Client: The target is a bacterial oxidized purine nucleoside triphosphate hydrolase.

Target sequence: MSVDSRHGKEKAAGVDWAAWTPVEQATLLFVIRDGRILLIHKKKGLGAGKINGPGGRVDPGESPQQAAIREVEEELGIHPLGVTAAGRLRFQFLDGYRLLGYVFRATDYRGMPTETDEAVPLWYPVDSLPYSRMWADDPLWMPHLLAGRLFEGYFVFDGDQLLEHRVEVVRHLDLGPA

Starting binder: KKYEYADGLELTEEEADKAMDKYFEFLKKAKKENGGKQILTFKKFYELDDKLEEFDEEELLKLAKKQ

Predicted starting complex, target first:
Amino acid sequence: MSVDSRHGKEKAAGVDWAAWTPVEQATLLFVIRDGRILLIHKKKGLGAGKINGPGGRVDPGESPQQAAIREVEEELGIHPLGVTAAGRLRFQFLDGYRLLGYVFRATDYRGMPTETDEAVPLWYPVDSLPYSRMWADDPLWMPHLLAGRLFEGYFVFDGDQLLEHRVEVVRHLDLGPA
Amino acid sequence: KKYEYADGLELTEEEADKAMDKYFEFLKKAKKENGGKQILTFKKFYELDDKLEEFDEEELLKLAKKQ
Repeated sequence: MSVDSRHGKEKAAGVDWAAWTPVEQATLLFVIRDGRILLIHKKKGLGAGKINGPGGRVDPGESPQQAAIREVEEELGIHPLGVTAAGRLRFQFLDGYRLLGYVFRATDYRGMPTETDEAVPLWYPVDSLPYSRMWADDPLWMPHLLAGRLFEGYFVFDGDQLLEHRVEVVRHLDLGPA
Repeated sequence: KKYEYADGLELTEEEADKAMDKYFEFLKKAKKENGGKQILTFKKFYELDDKLEEFDEEELLKLAKKQ
């Protein structure tokens, strides 16, 4: 009985999340307005072919929020407004790739969302997201994003296959030192 | 359910899935042949594809280059 670890969260898929560190940092930023969310068909990179949020890698010298805004500007040609941190996602891939994702939401924007070489933008109703076309973890945390709850996520993937998952609603989201 | 693209194109989920699959296959071939440069948006590809019964990538590329 007691050998069923009450600390199973830290041992999911053998990952010690307390000692875990990413090799790369990336962002997602969701514009949510009038019951609709701005998503993309992703053209390039990890997850090409899927529906995802706009975002990309954090460059040297950027904060995660700066990177999130820059990537939305580059990918969609808009400037997001009312940006706040919403969550943090940890992805362990079986090939050894370790990705830390910062999730932001925005309440408004300036400009017109425009297709670029990286993304095709679309508006989708918040109450019926196209999860079958998205990464398998998205259904586990997107509802928290939409409800305005803060969250931490921990995921193990084999390619596109989600092997293990944990999502926690949190009272504070500390993005750590810059 | 309807996908509402930012440029005004509206498709049912079934229409969008089919058209997007074709568009991504077109982008893969165009990337290989044009050094990775994209020459059509999704909306424009969808509009031009209606002129061909089957996807003819070379003809679409020629039409796109006139844009």

Consultant: All structures and binding outcomes here are computed predictions, not laboratory measurements.

Client: What happens with Y5S and D17A together?

Consultant: The variant ranks lower. In the binder's strand, Tyr5 hydrogen-bonds to the target's His41 and packs against His41, Val120 and Leu122, while serine only grazes that area. Helical Asp17 gives up its salt bridge to the target's Arg133. Either loss could be responsible.

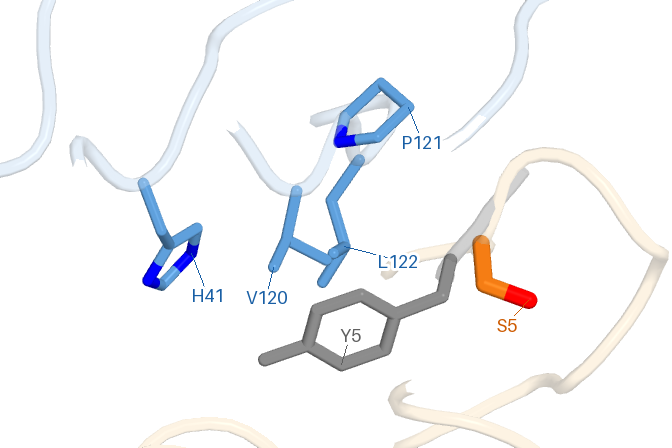
Y5S near the target's His41, Val120, Pro121 and Leu122, with the old side chain gray, the new one orange and target residues blue. These views use one predicted model apiece and draw its polar contacts as dashes; the text follows the consensus of the predictions, so the two can differ.

Client: And E57P, in the binder's third helix?

Consultant: It is predicted to boost binding, and it joins the working design. Neither glutamate nor proline has a lasting target contact there, so the contacts don't explain the gain.

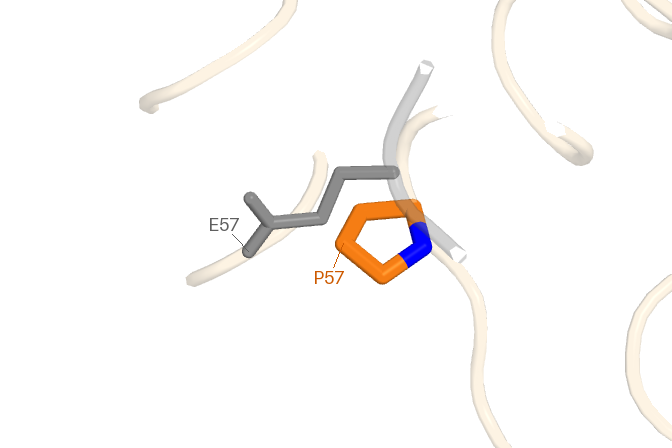
E57P, with no target residue close enough to draw.

Client: What about L40R?

Consultant: Predicted binding is far weaker. Leu40, in a binder loop, only brushes the target's Glu115, yet with arginine there is no reliable pose. The leucine may support the binder's own fold, but that is a guess.

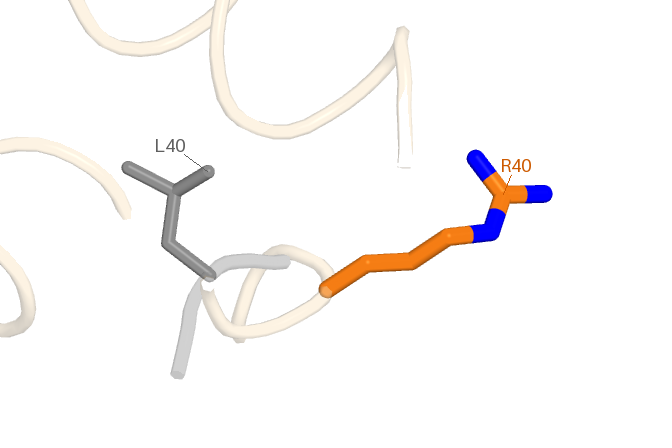
L40R laid onto the earlier design's pose, with no target residue close enough to draw.

Client: How does E4V fare, in the binder's strand?

Consultant: It is expected to hurt. Valine keeps the backbone hydrogen bond to the target's Trp123 but cannot make Glu4's salt bridge with the target's Arg36. The charge apparently adds something beyond strand pairing.

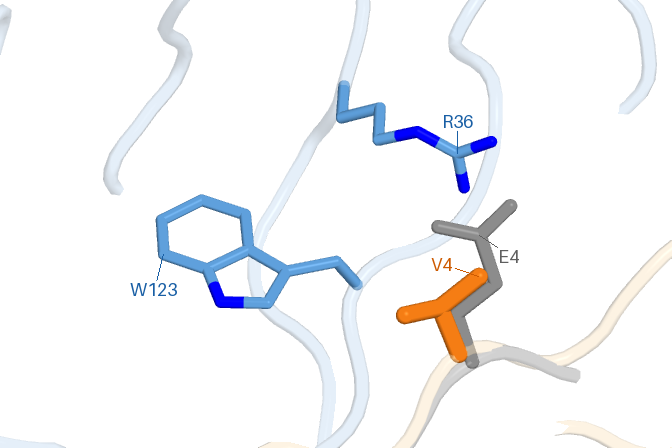
E4V beside the target's Arg36 and Trp123.

Client: What does L27E do in the first helix?

Consultant: It ranks about level, so Leu27 stays. Leucine hardly reaches the target's Lys43, whereas glutamate forms a salt bridge with it. The new charge also sits near the target's acidic Glu115 and Asp117, so attraction and repulsion may cancel.

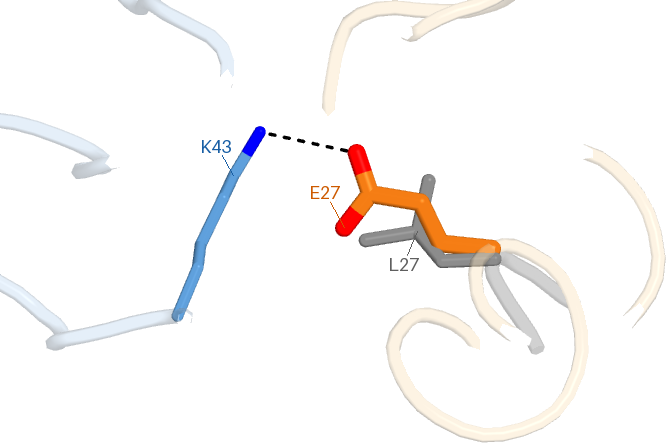
L27E beside the target's Lys43.

Client: And the loop swap Q38S?

Consultant: Predicted binding is essentially unchanged, and the working design keeps Gln38. The shorter serine loses the hydrogen bond to the target's Lys43, which suggests that bond is dispensable.

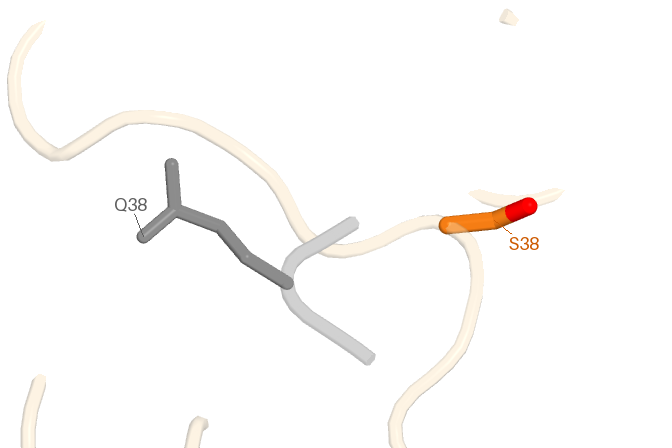
Q38S, with the old binder laid onto the new pose and no target residue close enough to draw.

Client: Suppose Y3R is combined with A6M.

Consultant: That is expected to reduce affinity. The binder's Tyr3 lies against the target's His41, Ile51, Leu122 and Tyr124. Arginine keeps only the last two and brings positive charge near the target's Arg133. Met6 still touches the target's Pro113 and Pro121 but loses Ala6's backbone hydrogen bond to Pro121. The two effects can't be separated.

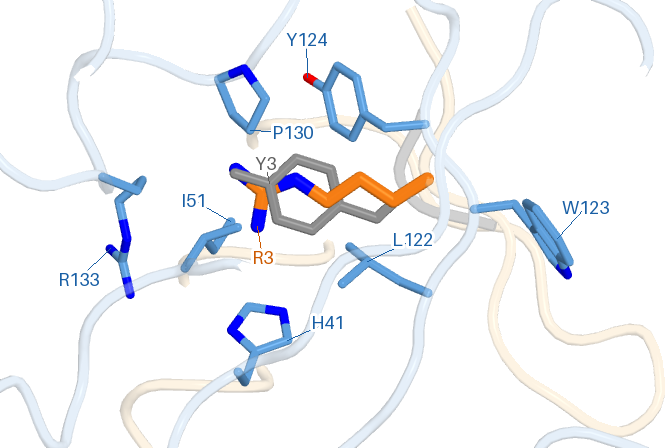
Y3R among the target's His41, Ile51, Leu122, Trp123, Tyr124, Pro130 and Arg133.

Client: What about Y5Q alone?

Consultant: This variant ranks far lower. Glutamine holds on to the target's Leu122 but loses His41 and Val120, and the binder's Tyr3 and Glu4 lose contacts too. Although glutamine can form hydrogen bonds, it lacks the broad ring that seems to seat this strand.

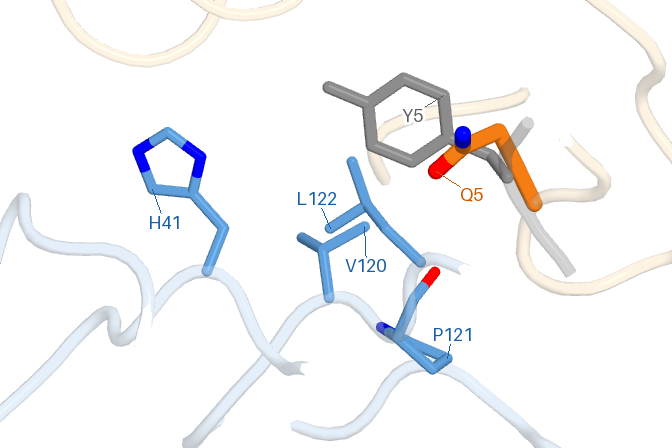
Y5Q near the target's His41, Val120, Pro121 and Leu122.

Client: And Y5E?

Consultant: It is predicted to diminish binding sharply. Glutamate likewise keeps only the target's Leu122, and the binder's Ala6 loses its backbone bond to the target's Pro121. Since neutral glutamine also fares poorly, the missing ring is a likelier cause than charge alone.

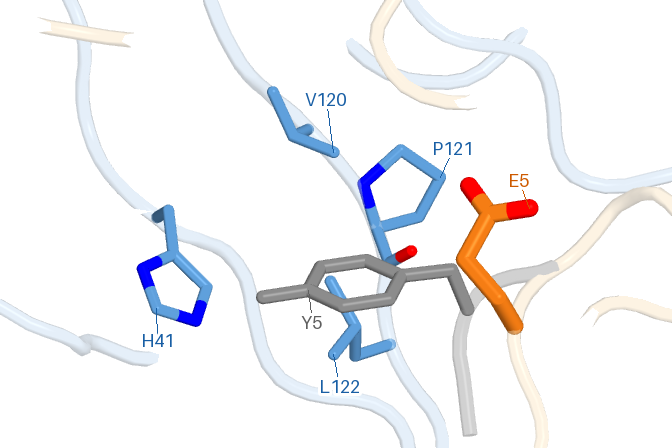
Y5E near the target's His41, Val120, Pro121 and Leu122.

Client: How do Y3E and T41N do together?

Consultant: They are expected to hurt a great deal. The binder's Glu3 gains a salt bridge with the target's Arg133 but, like arginine, loses His41 and Ile51. Binder loop position 41 only skims the target's Glu115 with either residue. Lost ring packing is a plausible cause, though neither variant changes Tyr3 alone.

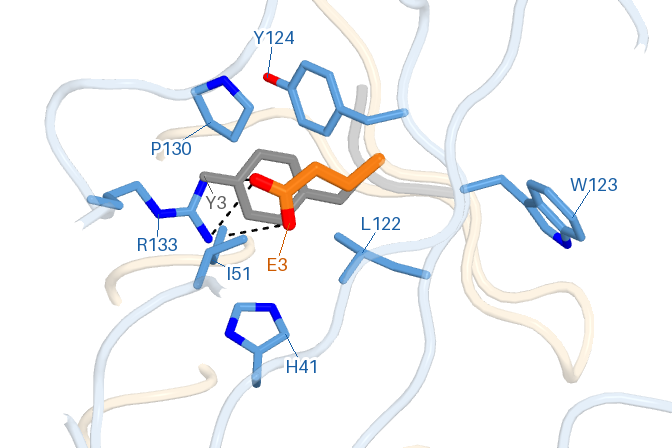
Y3E among the target's His41, Ile51, Leu122, Trp123, Tyr124, Pro130 and Arg133.

Client: What about M20I with F24P, both in the first helix?

Consultant: Predicted binding is much weaker, and the pose shifts. Ile20 keeps methionine's contact with the target's His41 and adds Arg133. Pro24 trades phenylalanine's packing on the target's Lys43 and Gly49 for His41, while the binder's Tyr3 loses much of its packing. Proline lacks the backbone NH a helix needs and may distort it, though isoleucine could share the blame.

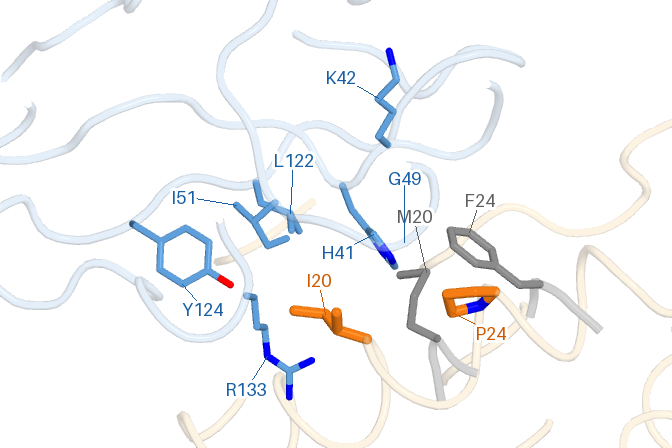
M20I and F24P near the target's His41, Lys42, Gly49, Ile51, Leu122, Tyr124 and Arg133.

Client: What does A6R do, just past the strand?

Consultant: It ranks far below the working design. Arginine reaches the target's Met112 and hydrogen-bonds to Thr114, but gives up alanine's packing on Pro113 and Pro121 and the backbone bond to Pro121. Methionine lost that bond too, so a small side chain probably lets the backbones meet.

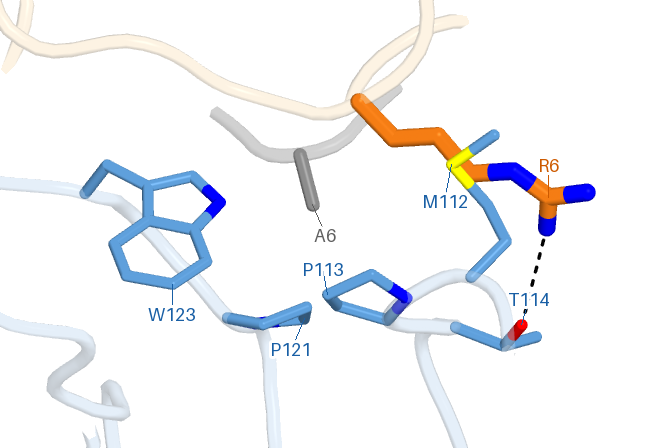
A6R near the target's Met112, Pro113, Thr114, Pro121 and Trp123.

Client: And M20Q by itself?

Consultant: The swap is expected to reduce affinity greatly. Glutamine still touches the target's His41, but the binder's Tyr5 loses its hydrogen bond there, and Tyr3 comes off the target's Ile51 and Leu122. Methionine's flexible, nonpolar chain may help organize this cluster in a way a polar amide cannot.

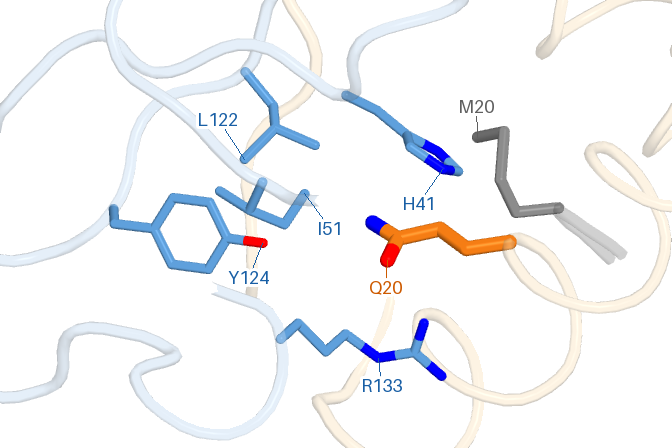
M20Q near the target's His41, Ile51, Leu122, Tyr124 and Arg133.

Client: What happens with D21E and F24M?

Consultant: The pair is predicted to boost binding, and both swaps enter the working design. Met24 keeps phenylalanine's packing on the target's Lys43 and Gly49 and adds Ala48, and the binder's Glu13 gains a hydrogen bond to the target's Tyr124. Position 21 has no persistent target contact either way. Methionine may fit more closely, and glutamate generally suits helices better than aspartate, so neither gets sole credit.

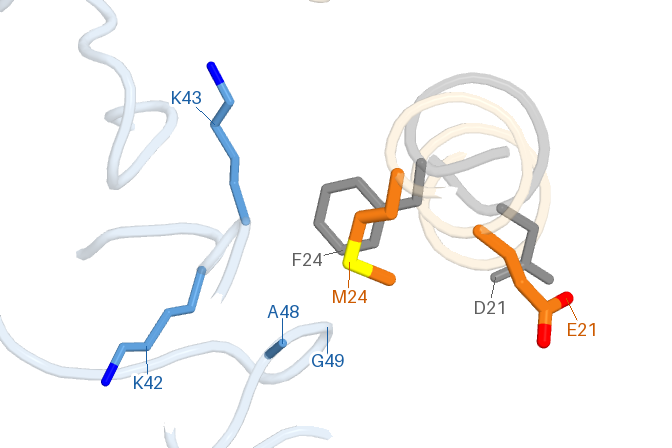
F24M and D21E, with the target's Lys42, Lys43, Ala48 and Gly49.

Client: How about M20L with T41D?

Consultant: Predicted binding is far weaker, and the binder adopts a different pose. Met20 packs on the target's His41 and Lys43, whereas Leu20 lands on Leu140, Pro143 and His144. The binder's Asp41 loses threonine's faint touch on the target's Glu115. Leucine's branched shape or repulsion between those acids could each disfavor the original pose.

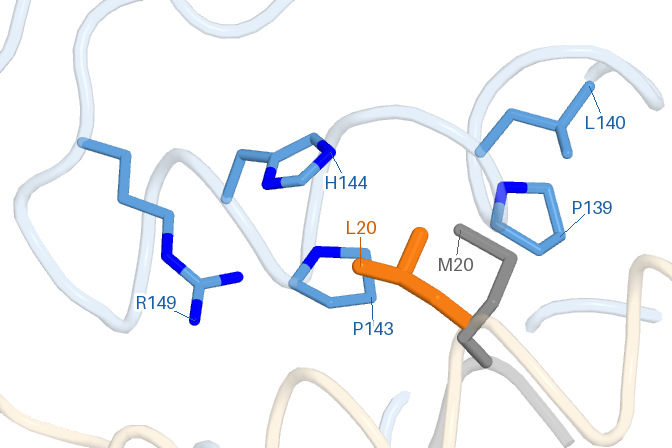
M20L, with the old binder laid onto the new pose, near the target's Pro139, Leu140, Pro143, His144 and Arg149.

Client: And D7A with E21D, which restores the aspartate at 21?

Consultant: That variant ranks much lower. Ala7 removes a binder loop charge near the target's Glu115, and Asp21 forms a salt bridge with the target's Arg133, both seemingly favorable. However, the binder's Tyr3 loses the target's Ile51 and Leu122, and Glu4 loses its bridge to Arg36. Those losses may outweigh the gains, but which swap causes them is unclear.

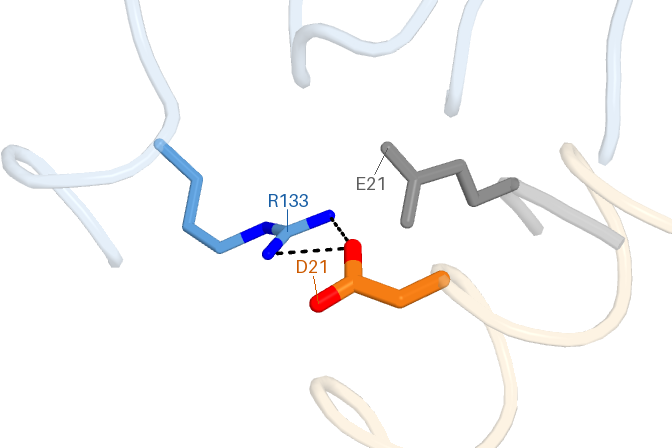
E21D beside the target's Arg133.

Client: What about E54D, in a binder loop?

Consultant: It ranks about the same and is not kept. Neither acid stays in contact with the target, and the charge is preserved.

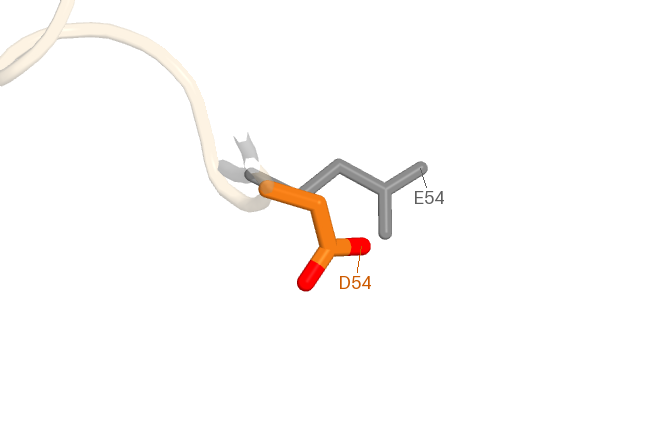
E54D, with no target residue close enough to draw.

Client: Which design comes out best overall?

Consultant: The one carrying D21E, F24M and E57P. It ranks far higher than the start, and its interface is confidently predicted.

Final binder: KKYEYADGLELTEEEADKAMEKYMEFLKKAKKENGGKQILTFKKFYELDDKLEEFDPEELLKLAKKQ

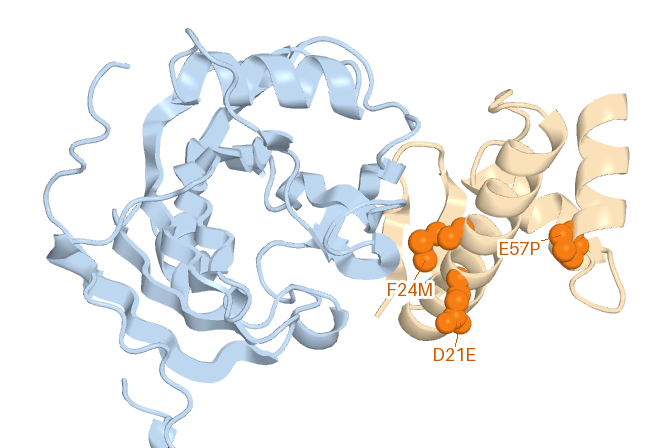
The final complex, with the target pale blue, the binder pale orange and side chains that differ from the start as orange spheres.

Client: So what does this target want from a binder?

Consultant: The predictions favor a short strand whose backbone pairs with the target's Trp123 and Pro121. Along it, the binder does best with Tyr3 against the target's Ile51, Leu122 and Tyr124, an acid at 4 facing Arg36, Tyr5 against His41, Val120 and Leu122, and a small alanine at 6. The evidence for Tyr3 comes only from paired swaps.

In the first helix, they favor flexible, nonpolar Met20 against the target's His41 and Lys43, and Met24, together with Glu21, with the methionine against Lys43, Ala48 and Gly49. The binder's Asp17 pairs with the target's Arg133, while its Tyr23 and the backbone of Phe42 hydrogen-bond to the target's Glu115, though none of these is tested alone. Pro57 is favored for reasons the contacts leave open.

The predictions argue against replacing the strand's tyrosines with small or polar residues, adding bulk at 6, putting glutamine at 20 or arginine at 40, and probably proline at 24. New salt bridges do not appear to make up for lost packing or backbone pairing.